# Fitting a minibinder to a DUF4145 protein

A lone glycine sits among bulky hydrophobic side chains at a largely helical site on the DUF4145 domain-containing protein of Halomonas sedimenti. That protein, possibly just one domain of it, is the target for a 72-residue minibinder.

Target: MGYLTASFEDLDQHAMEQLVIETNELSPILRGHIFIEKTLETLISRNLEIPQAFFSRNRGFDLKLDLARAMGLLSEAYYLSLKALNSIRNSYSHQAAYKVSFEELNSLKFGWEPIQKEAYAKACQKGIDEAARVAMIFLCGRLLTWLAAQMHNRVAGGV

Starting binder: MRVEKLIEILKKFFKAIEKTIVNPDESDGEKLLERIVERFRRRSKGLASTELHVVFFEELEEILYKLFKKSR

All structures and mutation effects here are predicted by computer, not measured. Each mutant is made from the best design so far, the current lead, and compared with it. Mutated residues belong to the binder, and the partners they touch belong to the target.

## Mutant 1

Leu64, on helix 3, rests against the target's Val134, Ile137 and Phe138. Should we expect isoleucine in place of Leu64 to leave binding intact, or change it?

Result: Change it, for the better, and this mutant becomes the lead. Isoleucine keeps the same partners, while binder Lys5 loses its salt bridge to target Glu17. The contacts do not explain the gain, though the different branching may fit the hydrophobic patch better.

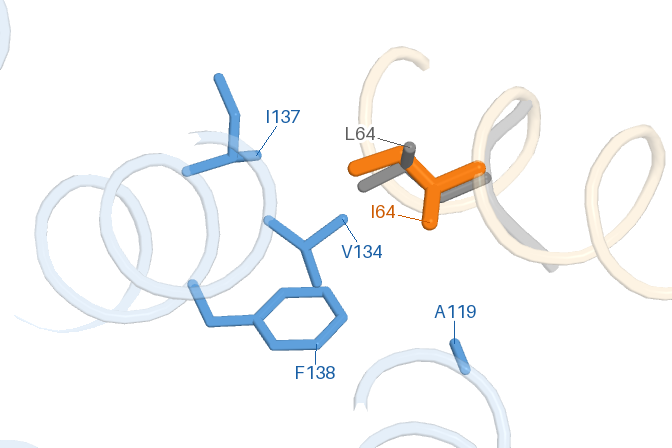
Isoleucine (orange) in place of Leu64 (gray), with target Val134, Ile137 and Phe138 (blue). Only one of the repeated predictions is pictured each time, with dashes for its possible hydrogen bonds; the text follows the consensus of the predictions, so the two can differ.

## Mutant 2

Tyr65, on helix 3, lies across Ile115, Gln116, Ala119 and Phe138. Is a gain, a loss or no change predicted from glutamate in place of Tyr65?

Result: Loss. Glutamate reaches only Ile115, and its charge probably suits that nonpolar neighbour poorly.

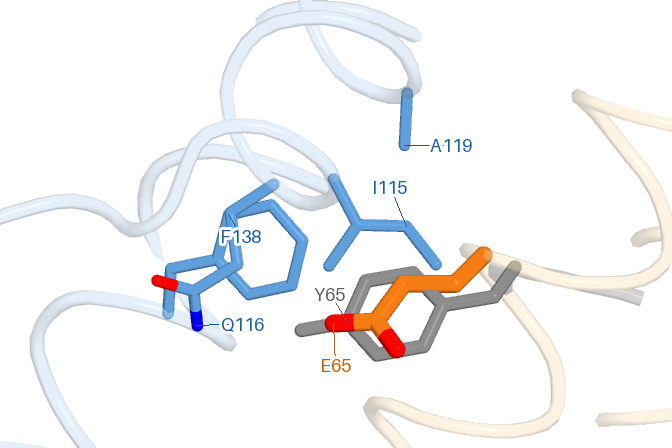
Glutamate in place of Tyr65, with target Ile115, Gln116, Ala119 and Phe138.

## Mutant 3

Arg2, on helix 1, grazes Glu9. On helix 3, Phe57 nestles among Met16, Leu19, Phe35, Ile137, Cys140, Gly141 and Leu144, and Glu61 meets Phe138. Is predicted binding weaker or stronger with alanine in place of Arg2, methionine in place of Phe57 and lysine in place of Glu61?

Result: Much weaker. Alanine makes no lasting contact, methionine retains only Met16, and lysine still meets Phe138. The vacated pocket is a likely cause, but the new positive charge could also contribute.

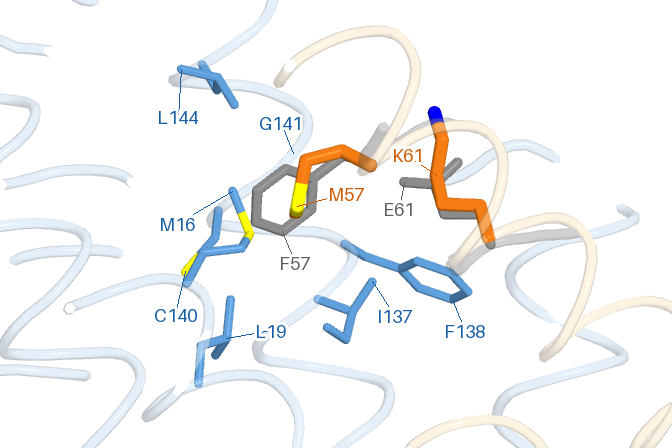
Methionine in place of Phe57 and lysine in place of Glu61, with target Met16, Leu19, Phe138 and Leu144.

## Mutant 4

Phe68, late in helix 3, touches Lys122, Ala123 and Val134. With methionine in place of Phe68, is modelled binding worse than the current lead's?

Result: No, it is about equivalent, and the lead stands. Methionine settles against Ala119 and Lys122, suggesting that a long nonpolar chain can substitute for the ring.

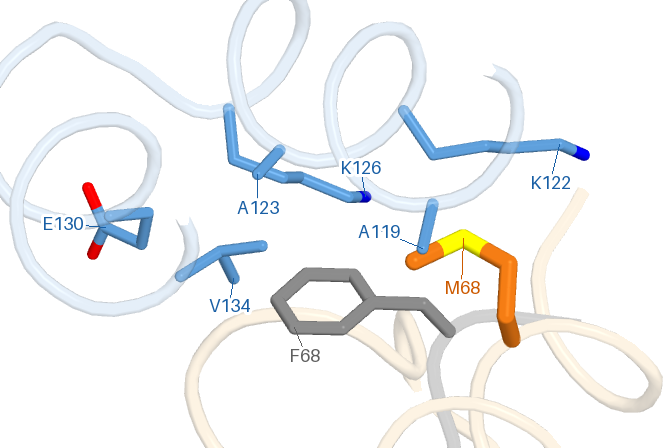
Methionine in place of Phe68, with target Ala119, Lys122, Ala123 and Val134.

## Mutant 5

Leu60, midway along helix 3, contacts Val20 and Ile137. Should we expect phenylalanine in place of Leu60 to preserve binding, or change it?

Result: Change it, greatly for the worse. The binder cannot be placed reliably, perhaps because the rigid ring overfills this space.

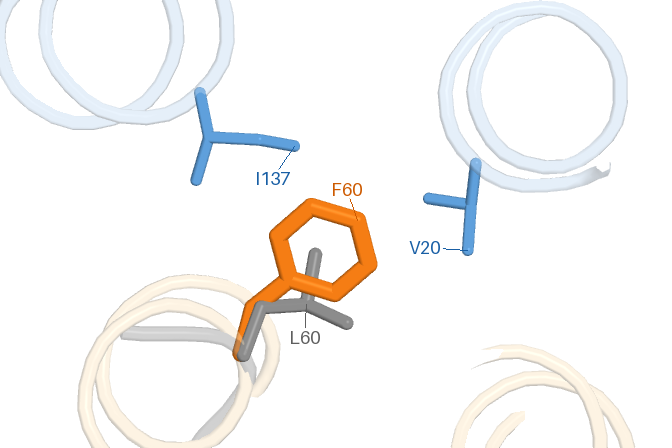
Phenylalanine in place of Leu60, overlaid on the earlier pose, with target Val20 and Ile137.

## Mutant 6

Ser71, in the binder's tail, brushes Lys126. Gain, loss or no change in predicted binding from histidine in place of Ser71?

Result: Loss. Histidine only skims Lys122, and binder Lys5 regains its salt bridge to Glu17. Neither change accounts for the decline.

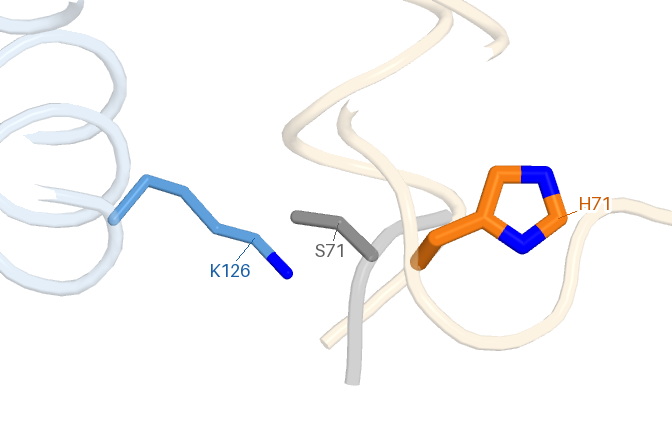
Histidine in place of Ser71, with target Lys126.

## Mutant 7

Ala16, on helix 1, scarcely reaches Arg133. Weaker or stronger, as modelled: the binder with glutamine in place of Ala16?

Result: Stronger, and it takes the lead. Glutamine lies against Glu22 and Arg133, hydrogen bonding to the former's backbone and to the latter. Its length and its amide, both donor and acceptor, seem suited to bridging this polar edge.

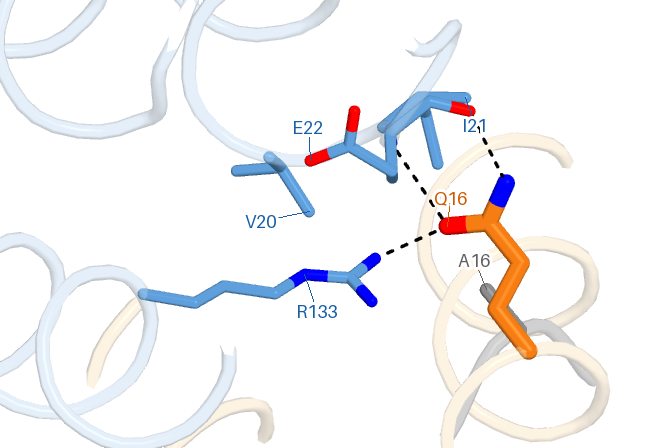
Glutamine in place of Ala16, with target Glu22 and Arg133.

## Mutant 8

Leu6, on helix 1, makes glancing contact with Met16. Is the mutant with arginine in place of Leu6 predicted to bind worse than the current lead?

Result: Yes, it is worse. Arginine leans on Met16, and distant contacts reshuffle: binder Glu61 gains a hydrogen bond to Gln116, while binder Tyr65 leaves Gln116 and Ala119. Leucine may help hold the binder's own helices together.

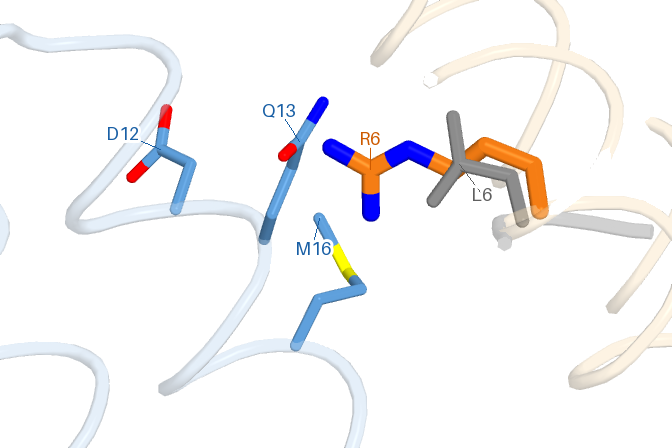
Arginine in place of Leu6, with target Asp12, Gln13 and Met16.

## Mutant 9

Arg42 on helix 2 and Leu47 in the following loop have no regular partners, while Phe56 on helix 3 covers Met16 and Val20. Should we expect binding to stay intact or change with leucine in place of Arg42, asparagine in place of Leu47 and leucine in place of Phe56?

Result: Change, much for the worse. No dependable pose emerges. Lost aromatic packing or a disturbed fold could each be responsible.

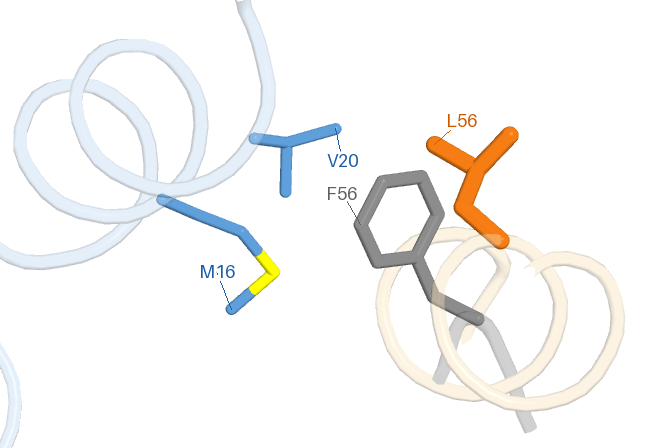
Leucine in place of Phe56, overlaid on the earlier pose, with target Met16 and Val20.

## Mutant 10

Phe13, on helix 1, touches Val20 and Arg133, and the loop residue Ala48 has no fixed partner. Phe68 rests on Lys122, Ala123 and Val134, with a backbone hydrogen bond to Lys122. Predicted gain, loss or no change from leucine in place of Phe13, methionine in place of Ala48 and serine in place of Phe68?

Result: A large loss, leaving the binder's position uncertain. Removing both aromatic rings plausibly costs packing, but no single mutation can be blamed.

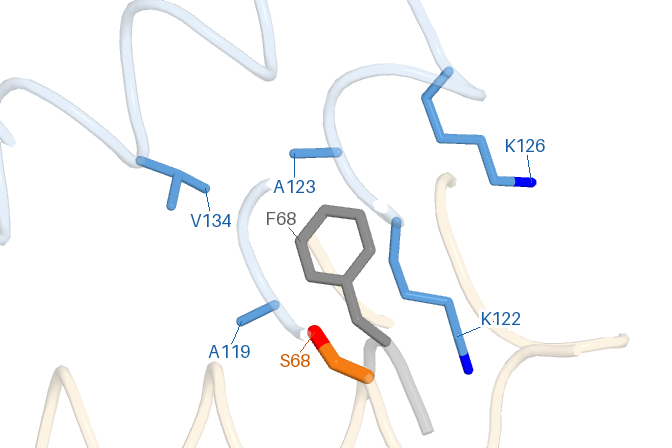
Serine in place of Phe68, with target Lys122, Ala123 and Val134.

## Mutant 11

His53, early in helix 3, contacts Met16 and Leu144. Weaker or stronger in the prediction: the binder with asparagine in place of His53?

Result: Stronger, making this the lead. Asparagine keeps Met16, and neighbouring binder Val54 picks up Thr145. The smaller side chain may let the helix seat more closely.

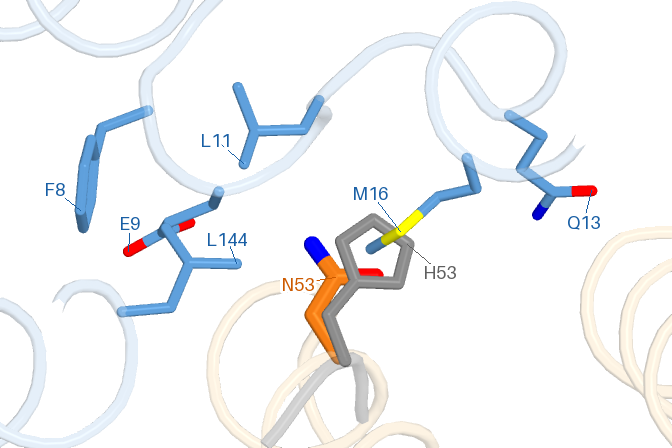
Asparagine in place of His53, with target Met16 and Leu144.

## Mutant 12

Glu61 sits against Phe138. With arginine in place of Glu61, is computed binding worse than the current lead's?

Result: Yes, far worse. Arginine still touches Phe138. Binder Val54 loses Thr145, although Thr50 gains Met151 and Asn53 hydrogen bonds to Asp12. Together with the lysine in mutant 3, this suggests that long, positive side chains fit poorly here.

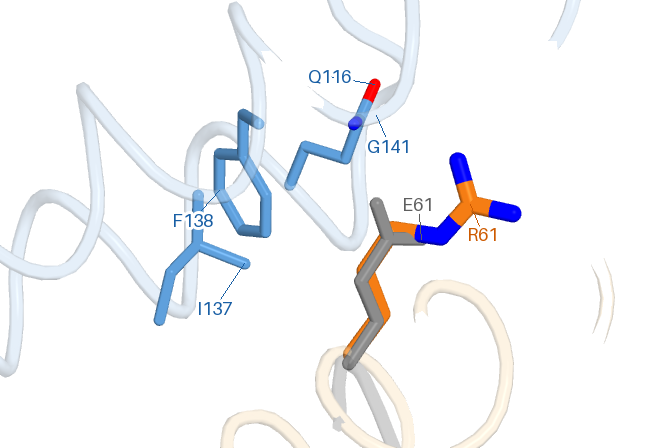
Arginine in place of Glu61, with target Gln116 and Phe138.

## Mutant 13

Thr50, at the start of helix 3, meets Phe8 and Ala148. Should we expect asparagine in place of Thr50 to leave binding intact, or change it?

Result: Leave it about intact, so the lead stays. Asparagine only brushes Phe8, Ala148 and Met151, and binder Asn53 gains a hydrogen bond to Asp12. Neither small polar residue seems to draw much from this hydrophobic patch.

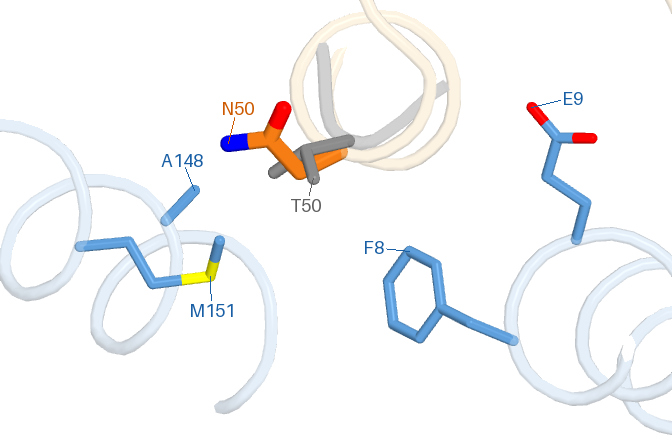
Asparagine in place of Thr50, with target Phe8, Ala148 and Met151.

## Mutant 14

Phe57 occupies the pocket around Gly141, Glu61 touches Phe138, and Phe68 meets Lys122, Ala123 and Val134. Is a gain, a loss or no change expected from glutamine in place of Phe57, aspartate in place of Glu61 and methionine in place of Phe68?

Result: A large loss, with no trustworthy pose. Methionine alone is tolerated in mutant 4, and a polar amide in the hydrophobic pocket is the likeliest cause, though it is not tested separately.

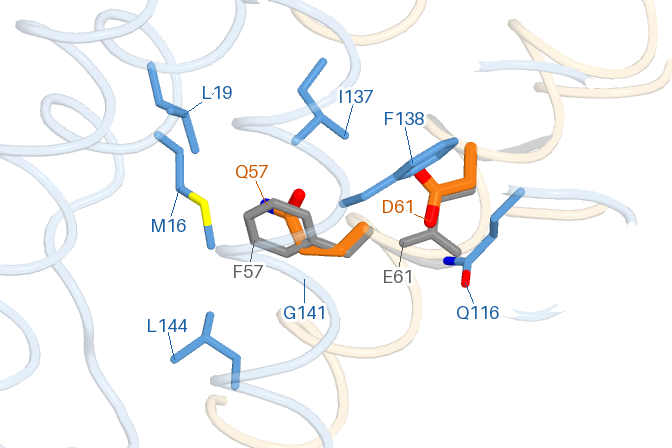
Glutamine in place of Phe57 and aspartate in place of Glu61, overlaid on the earlier pose, with target Met16, Leu19, Phe138 and Leu144.

## Mutant 15

Thr50 touches Phe8 and Ala148, Glu61 touches Phe138, and Tyr65 spans Ile115, Gln116, Ala119 and Phe138. Is modelled binding weaker or stronger with leucine in place of Thr50, aspartate in place of Glu61 and isoleucine in place of Tyr65?

Result: Stronger, and all three mutations enter the lead. Leucine fits among Phe8, Leu144, Leu147, Ala148 and Met151. Aspartate keeps Phe138 and hydrogen bonds to Gln116. Isoleucine touches only Ile115, like the glutamate of mutant 2, but carries no charge. Fuller hydrophobic packing and the hydrogen bond may both help, and the credit cannot be divided.

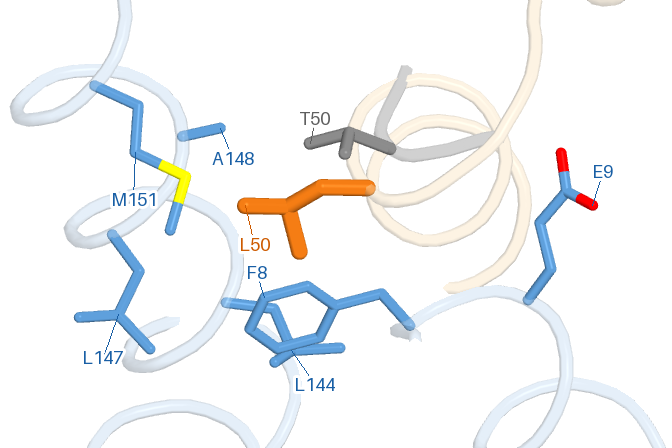
Leucine in place of Thr50, with target Phe8, Leu144, Leu147, Ala148 and Met151.

## Mutant 16

Phe68 still lies on Lys122, Ala123 and Val134. Is the mutant with asparagine in place of Phe68 expected to bind worse than the current lead?

Result: Yes, far worse, and it finds no convincing position. With methionine tolerated and serine part of another large loss, this spot appears to need nonpolar bulk.

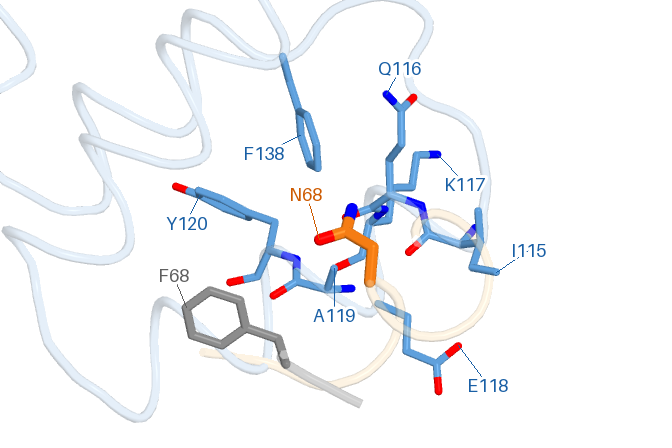
Asparagine in place of Phe68, overlaid on the earlier pose, with target Ile115, Ala119 and Phe138.

## Mutant 17

Phe13 now contacts Val20, Arg133 and Ile137. Should we expect tryptophan in place of Phe13 to leave binding intact, or change it?

Result: Change it, for the worse. Tryptophan keeps those partners, but binder Ile9 loses Ile21, Lys12 loses its salt bridge to Glu17, and Gln16 trades its hydrogen bond to Arg133 for one to Val20's backbone. The larger ring probably nudges helix 1 aside.

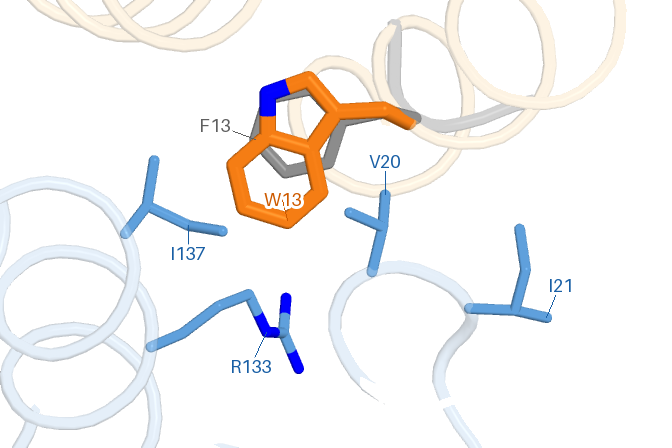
Tryptophan in place of Phe13, with target Val20, Arg133 and Ile137.

## Mutant 18

Lys69, at the end of helix 3, grazes Ile115. Gain, loss or no change in computed binding from arginine in place of Lys69?

Result: Essentially no change, and the lead stands. Arginine rests on Ile115, while binder Lys12 loses Glu17 and Leu50 loses Met151. This rim position seems to accept either long, positive side chain.

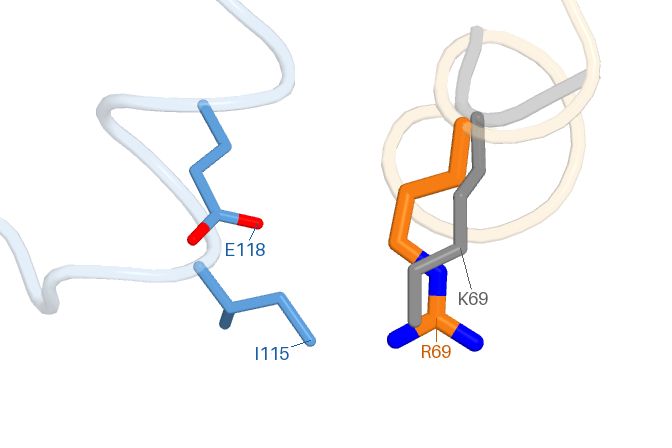
Arginine in place of Lys69, with target Ile115 and Glu118.

## Mutant 19

Glu8, on helix 1, has no persistent target contact. Weaker or stronger, as predicted: the binder with alanine in place of Glu8?

Result: Much weaker. Alanine also lacks a partner, yet the pose moves: binder Lys12 loses Glu17, Phe13 loses Ile137 and Leu50 loses Phe8. Direct contacts cannot explain this, though the glutamate might steady its lysine-rich helix.

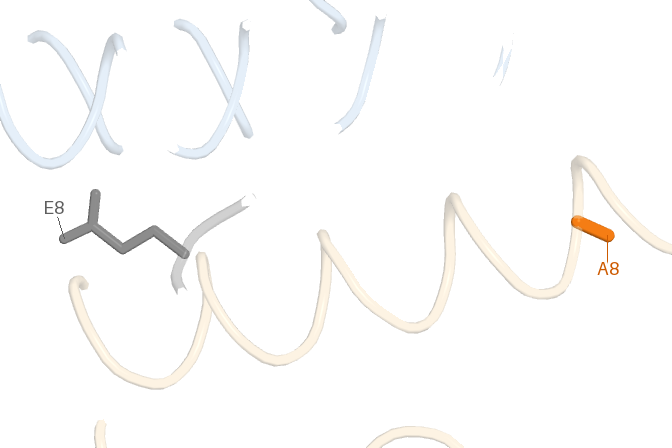
Alanine in place of Glu8, with the old binder overlaid on the new pose and no target residue near enough to draw.

## The best design

Mutant 15 is the best overall, with a confidently modelled interface and far better predicted binding than the start. It carries forward Gln16, Leu50, Asn53, Asp61, Ile64 and Ile65.

Final binder: MRVEKLIEILKKFFKQIEKTIVNPDESDGEKLLERIVERFRRRSKGLASLELNVVFFEELDEIIIKLFKKSR

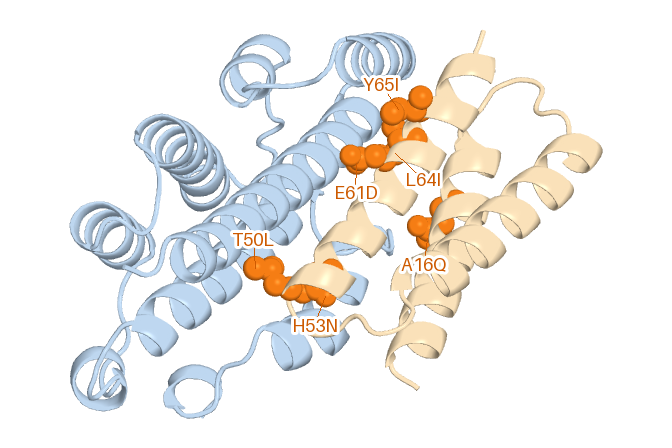
The final complex, with the target pale blue, the binder pale orange and side chains that differ from the start as orange spheres.

## What this target wants

The predictions favor a hydrophobic face on binder helix 3, centred on Phe57 in the pocket at target Gly141. Leu60 and Ile64 suit the surface formed by target Val20, Val134, Ile137 and Phe138, and position 68 needs a large nonpolar residue such as phenylalanine or methionine. Leu50 against target Phe8, Asp61 beside target Gln116 and Ile65 on target Ile115 are favored as a set.

On helix 1, the predictions favor Phe13 over target Val20, with Gln16 bridging target Glu22 and Arg133. At binder position 53, they prefer the compact asparagine to histidine.

They argue against larger rings at binder positions 13, 60 and 71, arginine at 6, long positive side chains at 61, glutamate at 65, and small polar residues at 68. Replacing Phe57 looks risky, although it is only tried in combination. Even a residue with no target partner, such as binder Glu8, may be worth keeping.